User: The target is an extradiol dioxygenase from Gammaproteobacteria: MAICRVDTVSIPVSDQNQALQFYRDVLGFELIRDHAESQQTRWVQLVPKGAETTISLVKPFAGMEAGGIQGLVVQTYDIQSTHQELTGRGVALSEIITMMEGRFATFNDPDGNGWVLIESTGSMLA

The starting binder is a nanobody, numbered sequentially along its chain: DVQLVESGGGLVQPGGSLRLSCAASESISGITLLAWYRQGPGEQRELVAVIASGDITFYADSVKGRFTISRDNAKNMVYLLMSNLRPEDTAVYYCNRDSGSPWGQGTQVTVSS

Here is the predicted structure of the unmutated complex.
Amino acid sequence: MAICRVDTVSIPVSDQNQALQFYRDVLGFELIRDHAESQQTRWVQLVPKGAETTISLVKPFAGMEAGGIQGLVVQTYDIQSTHQELTGRGVALSEIITMMEGRFATFNDPDGNGWVLIESTGSMLA
Amino acid sequence: DVQLVESGGGLVQPGGSLRLSCAASESISGITLLAWYRQGPGEQRELVAVIASGDITFYADSVKGRFTISRDNAKNMVYLLMSNLRPEDTAVYYCNRDSGSPWGQGTQVTVSS
């Protein structure tokens, strides 16, 4: 059909340099674009390694606040290892929660944008 | 440190309903995970319901379809609406957050047999 994928999700941040350090250096996302379109517009775009859907770290648009997005979801194949790794890098993750639907943990970025880290079991079991 | 105080427990008949409340001492808008636990007589504390970022909710199998967790950031409150209560739901109920804050005193729910 006409729409083939989500290309990017805009994440409102107060400081693009601070956010870049978090997403690239702490979370391990790959930086794919960082350039100034003008003196007032800078494009900062990252992606989890090997994935297609990206995030864009943006200064808030009209009607947005830095840190104002909740319910962002990312997957890992091994939540225990990922939790240990990110905690060791200074991310304030929740404890790993085990429910019937699977395992997950939560964290905020530096501006308060909220993420849920879920464990995917399908690809490892197949 | 956010203090979480549970209330709303009581004695109910099987099939009855209760709404538990958890009052926070500070804003909860930045808390990514809030949860209700319960501990029955002689049992270990067990997770009952979770409300995560974006109000994504998860439930223990034993309460799914009967219990609803919610939050009201403006009032700094977390709720657990319990419906169709059963004797096995008898427990002290606790709320807690993503950092593993100290446990409060909890609130007793007793479902008469």

Expert: The structures and binding effects here, however plausible, are computed rather than measured.

User: The first round changes the binder's glycine 30 to lysine and threonine 32 to glycine, both in CDR1. Gly30's backbone hydrogen-bonds to target Asn108, and Thr32 to target Thr106. Is the variant a stronger or weaker binder?

Expert: Much stronger, by prediction, so it becomes the working design. Lys30 keeps the Asn108 bond and adds hydrogen bonds to the target backbone at Gly67 and Asp111. Gly32 only grazes Thr106, while binder Tyr37 gains a bond to target Glu95. Lysine's reach may help, but neither change is tested alone.

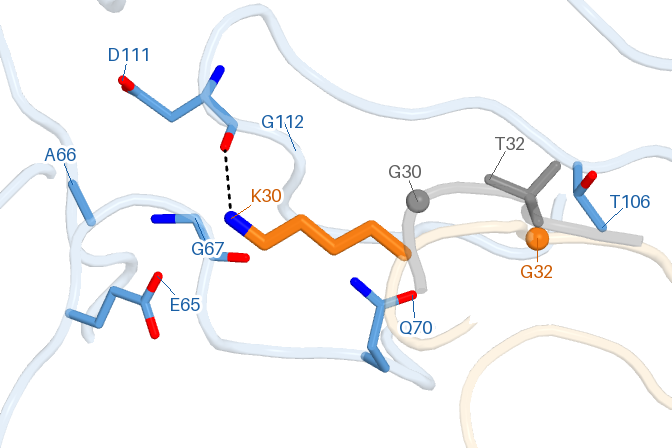
Glycine 30 to lysine and threonine 32 to glycine near Gly67, Thr106 and Asp111, with old side chains gray, new ones orange and target residues blue. Dashes in these pictures mark polar contacts in a single prediction; a bond that most other predictions lack is treated as absent in the text.

User: Next come lysine 30 to glycine and, in CDR2, phenylalanine 58 to lysine. Lys30 makes those bonds, and Phe58 lies against target Met99 and Phe104. How's binding affected?

Expert: Very negatively, in the prediction, and no reliable complex emerges. Losing lysine's bonds and putting a charge against a hydrophobic patch could both contribute.

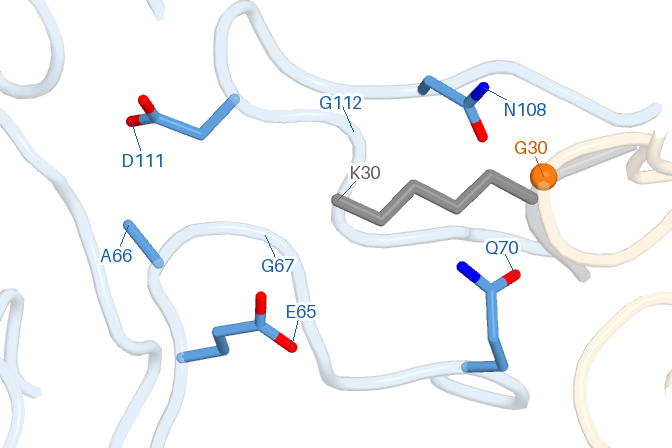
Lysine 30 to glycine near target Gly67, Asn108 and Asp111.

User: Ser99, in CDR3, hydrogen-bonds to target Glu95, including its backbone. Does serine 99 to threonine bring about stronger binding?

Expert: No, predicted binding weakens. Thr99 holds no lasting target contact, and binder Asp98 also loses touch with Glu95. The added methyl may unsettle the loop in this design.

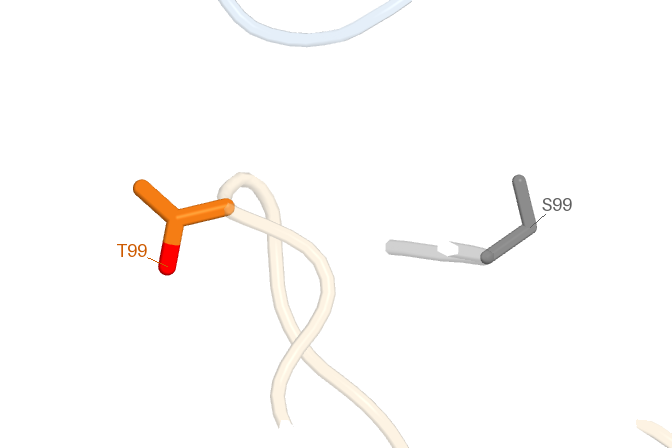
Serine 99 to threonine, with the old binder laid onto the new pose and no target residue close enough to draw.

User: Tyr59, in CDR2, brushes target Met99 and Glu101. Which way does tyrosine 59 to valine shift affinity?

Expert: Neither way; predicted affinity is about unchanged, so Tyr59 stays. Valine still grazes Met99, and binder Phe58 gains contact with Glu101. The position seems peripheral.

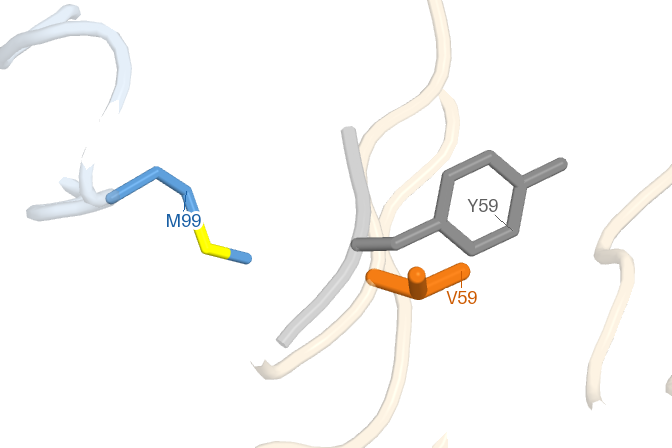
Tyrosine 59 to valine beside target Met99.

User: Ala52, in CDR2, lightly touches target Phe104, Thr106 and Val116, while Gly100, in CDR3, has no stable contact. Do alanine 52 to leucine and glycine 100 to lysine together strengthen, weaken or preserve binding?

Expert: They strengthen it, by this estimate, and both enter the working design. Leu52 nestles against Phe104 and Val116, binder Phe58 gains contact with Glu101, and Lys100 finds no steady partner. Leucine plausibly fills hydrophobic space, though the pairing leaves the credit uncertain.

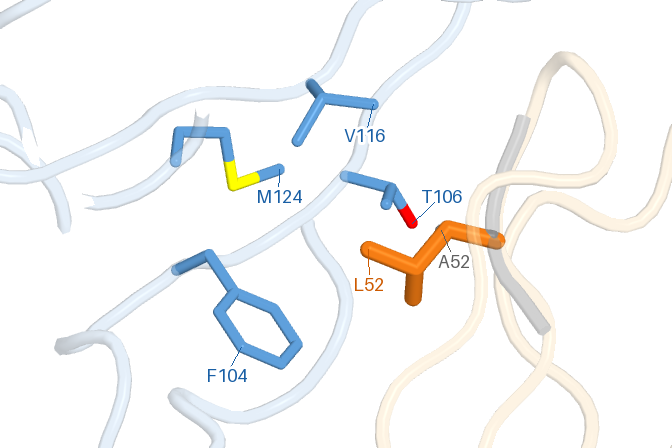
Alanine 52 to leucine near target Phe104, Thr106 and Val116.

User: Ser99 still bonds to target Glu95. Would serine 99 to threonine hurt this working design's grip?

Expert: No, predicted binding holds steady, and serine stays. This time threonine keeps the hydrogen bonds and rests against Glu95, so its effect apparently depends on the surrounding sequence.

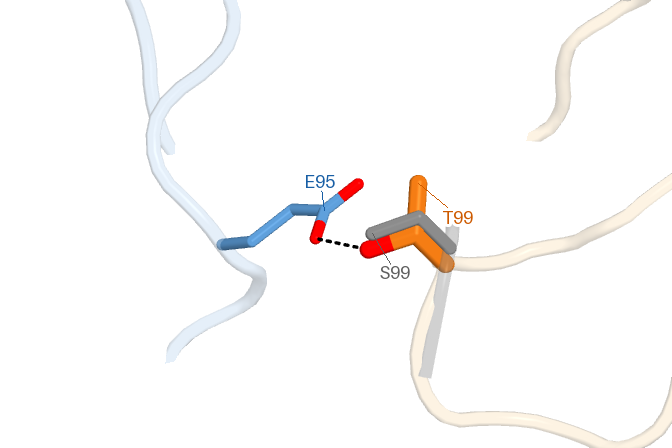
Serine 99 to threonine beside target Glu95.

User: Phe58 now contacts target Met99, Glu101, Phe104 and Met124. Does phenylalanine 58 to leucine make a stronger or weaker binder?

Expert: A stronger one, as modelled, and Leu58 joins the working design. It loses Met124 but keeps the other partners. The contacts don't explain the gain; perhaps leucine fits more comfortably than a rigid ring.

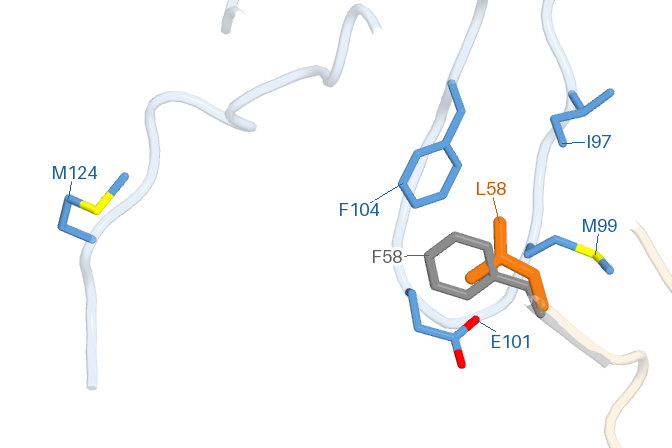
Phenylalanine 58 to leucine near target Met99, Glu101, Phe104 and Met124.

User: With Leu58 on that patch and Ser99 bonded to target Glu95, how's binding affected by leucine 58 to tyrosine plus serine 99 to asparagine?

Expert: Negatively, the prediction says. Tyr58 keeps leucine's partners, while Asn99 retains a hydrogen bond to Glu95 but loses the backbone one. Either the ring or the lost bond could be responsible.

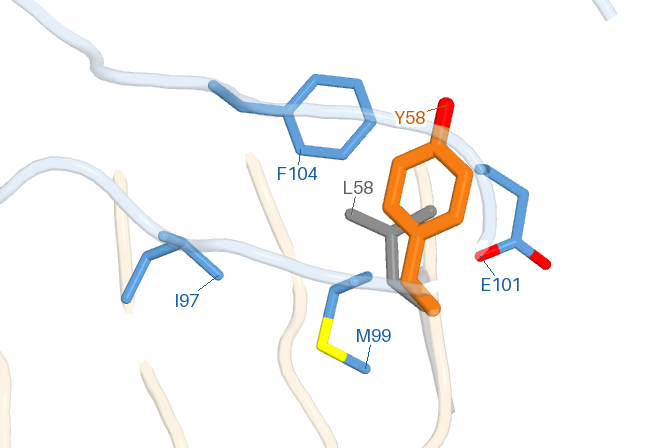
Leucine 58 to tyrosine near target Met99, Glu101 and Phe104.

User: Lys30 currently bonds to target Asn108 and the Asp111 backbone, and touches Gly112. Does lysine 30 to methionine bring stronger binding?

Expert: No, computed binding weakens. Methionine preserves the Asn108 and Gly112 contacts but loses the Asp111 bond. It has similar length without the charged amino group, which suggests that group matters.

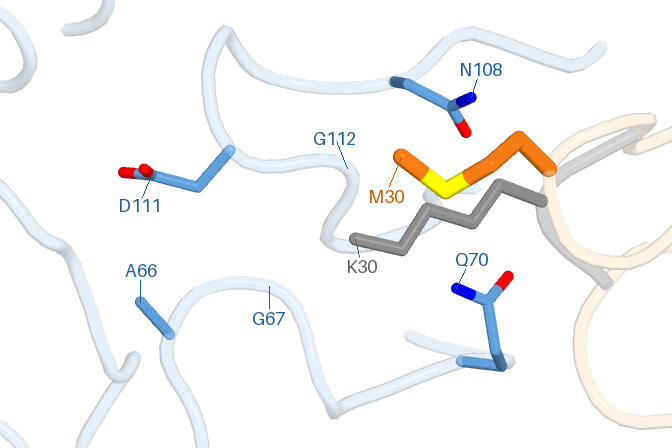
Lysine 30 to methionine near target Asn108, Asp111 and Gly112.

User: Leu58 sits against target Met99, Glu101 and Phe104. Predict how leucine 58 to isoleucine shifts affinity.

Expert: Downward; affinity is predicted to drop. Ile58 no longer reaches Glu101, and binder Leu52 loses target Thr106. Branching closer to the backbone probably fits less well.

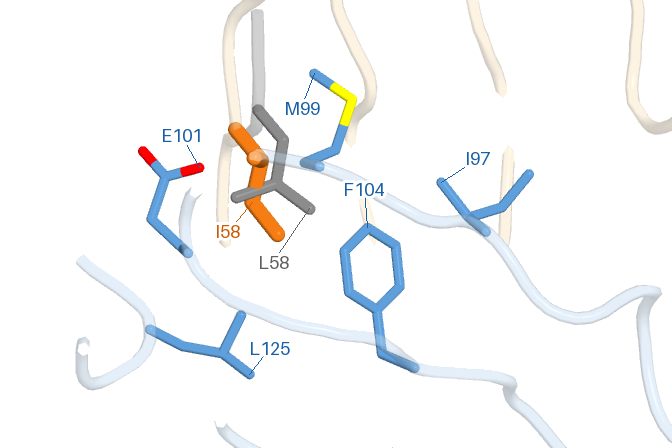
Leucine 58 to isoleucine near target Met99, Glu101 and Phe104.

User: Leu52 contacts target Phe104, Thr106 and Val116, and Ser99 bonds to target Glu95. What's your estimate for leucine 52 to phenylalanine with serine 99 to aspartate?

Expert: Binding weakens greatly, by this estimate, with no trustworthy pose. The ring may crowd its site, and aspartate may repel Glu95; this round cannot separate the two.

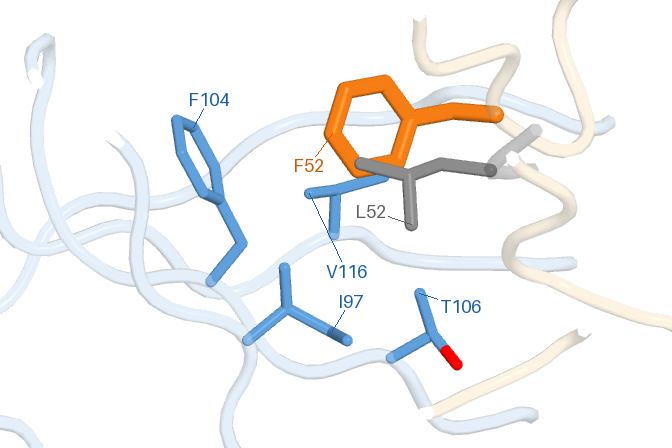
Leucine 52 to phenylalanine near target Phe104, Thr106 and Val116.

User: Ser53, in CDR2, hydrogen-bonds to target Gln70 and the backbone of Gly71 and Gly114. Asp98, in CDR3, leans on target Glu95. Would serine 53 to asparagine with aspartate 98 to arginine hurt the grip?

Expert: Yes, predicted binding weakens sharply. Asn53 bonds to the target backbone at Gly71 and Trp115 but merely touches Gln70 and Gly114. Arg98 hardly meets Glu95, despite their opposite charges. Serine's small hydroxyl may suit this site better, though either change could be at fault.

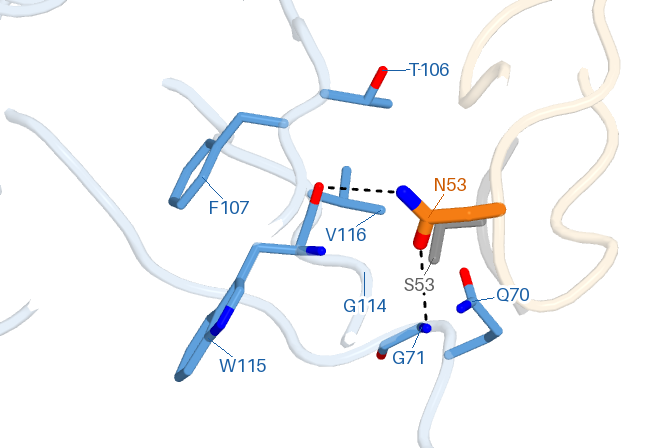
Serine 53 to asparagine near target Gln70, Gly71, Gly114 and Trp115.

User: Ile56, in CDR2, skims target Val73 and Val116. Is the isoleucine 56 to glutamate variant stronger or weaker?

Expert: Weaker, as computed. Glu56 makes no lasting contact. Binder Ser53 gains packing with target Gln70 but loses its Gly71 bond, while binder Leu33 and Leu52 lose target Ser94 and Thr106, respectively. A charge beside the valines may disturb the wider fit.

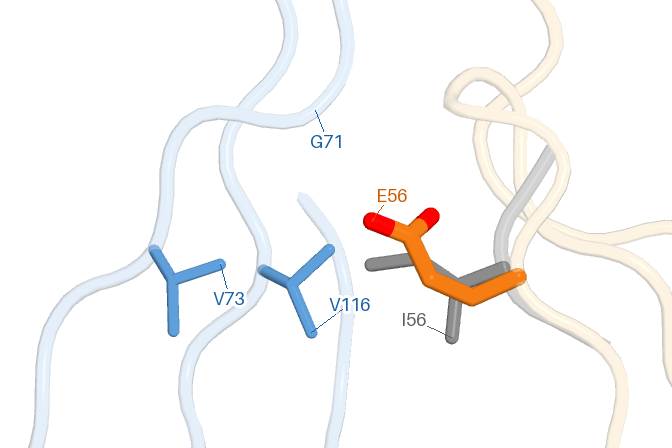
Isoleucine 56 to glutamate near target Gly71, Val73 and Val116.

User: Lys30 bonds to target Asn108 and Asp111, and Ile56 borders those valines. How's binding affected by lysine 30 to leucine with isoleucine 56 to asparagine?

Expert: Very negatively, by prediction, leaving no dependable pose. Leucine lacks lysine's amino group, and asparagine brings polarity to a hydrophobic edge. Both echo earlier single changes, so both may contribute.

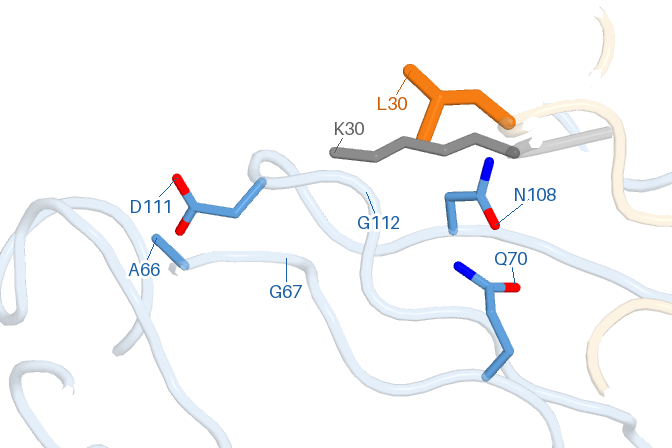
Lysine 30 to leucine near target Asn108, Asp111 and Gly112.

User: Ser99 has its hydrogen bonds to target Glu95. Does serine 99 to asparagine alone bring stronger binding?

Expert: No; predicted binding about matches the working design, which keeps serine. Asn99 only brushes Glu95, so those bonds seem dispensable here. That points toward Tyr58 as the likelier cause of the earlier paired loss.

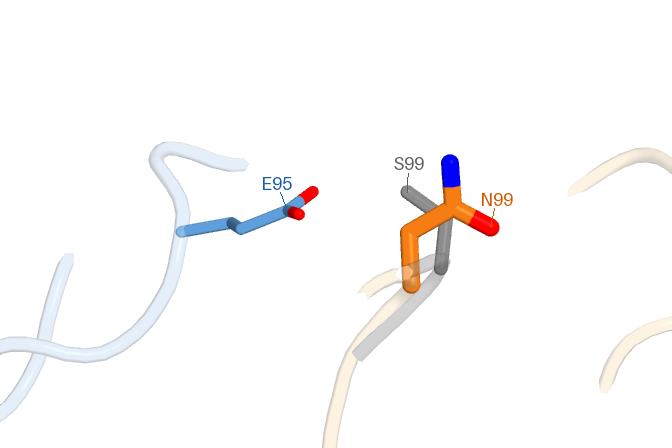
Serine 99 to asparagine beside target Glu95.

User: Val50, in CDR2, grazes target Ile97 and Met99, and Leu52 contacts target Phe104, Thr106 and Val116. Which way do valine 50 to isoleucine and leucine 52 to tryptophan shift affinity?

Expert: Steeply downward, in the prediction, with no credible pose. Both add bulk, so crowding is plausible, although neither is isolated.

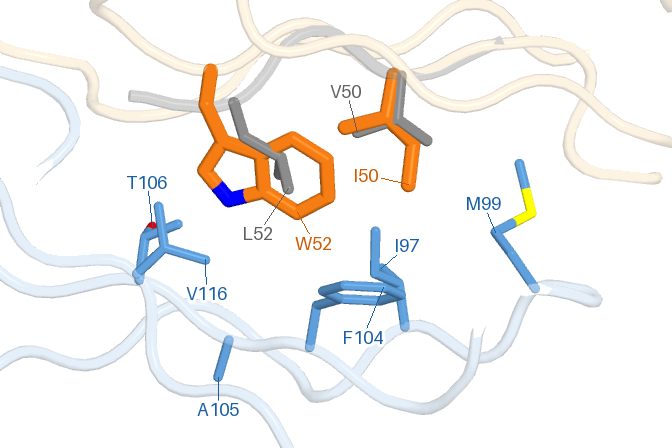
Leucine 52 to tryptophan and valine 50 to isoleucine, laid onto the earlier design's pose, near target Ile97, Met99, Phe104 and Val116.

User: Which design is best overall, and what does this target want?

Expert: The best carries Lys30, Gly32, Leu52, Leu58 and Lys100. It has a confidently modelled interface and is predicted to bind far better than the start: DVQLVESGGGLVQPGGSLRLSCAASESISKIGLLAWYRQGPGEQRELVAVILSGDITLYADSVKGRFTISRDNAKNMVYLLMSNLRPEDTAVYYCNRDSKSPWGQGTQVTVSS

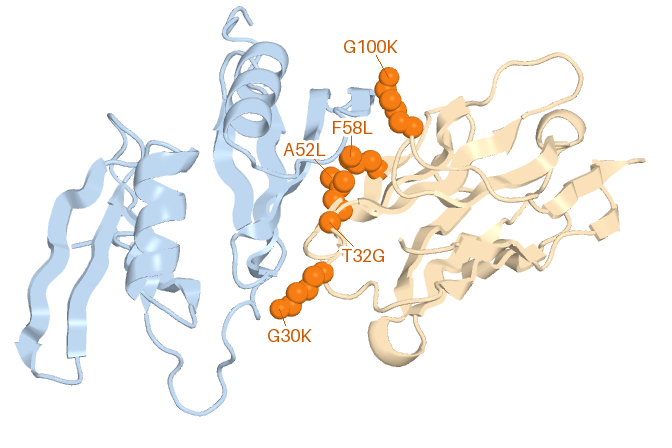
The final complex, with the target pale blue, the binder pale orange and side chains that differ from the start as orange spheres.

The predictions favor medium-sized aliphatic side chains over the target's hydrophobic strand surface: binder Leu52 against Phe104 and Val116, Leu58 against Met99 and Phe104, and Leu33 and Leu47 against Ile97. Around that core, they favor lysine at binder position 30 to reach the target's Asp111 backbone, and probably serine at 53 for Gln70, Gly71 and Gly114. Binder Tyr37 bonds to target Glu95, and binder Lys64 forms a salt bridge with target Glu101, though neither is varied.

Binder position 59 tolerates valine, and 99 can accept threonine or asparagine, depending on context, without gain. The predictions discourage methionine at 30, glutamate at 56, and isoleucine or aromatic rings at 58. Large rings at 52 also look unfavorable, though they appear only in paired changes.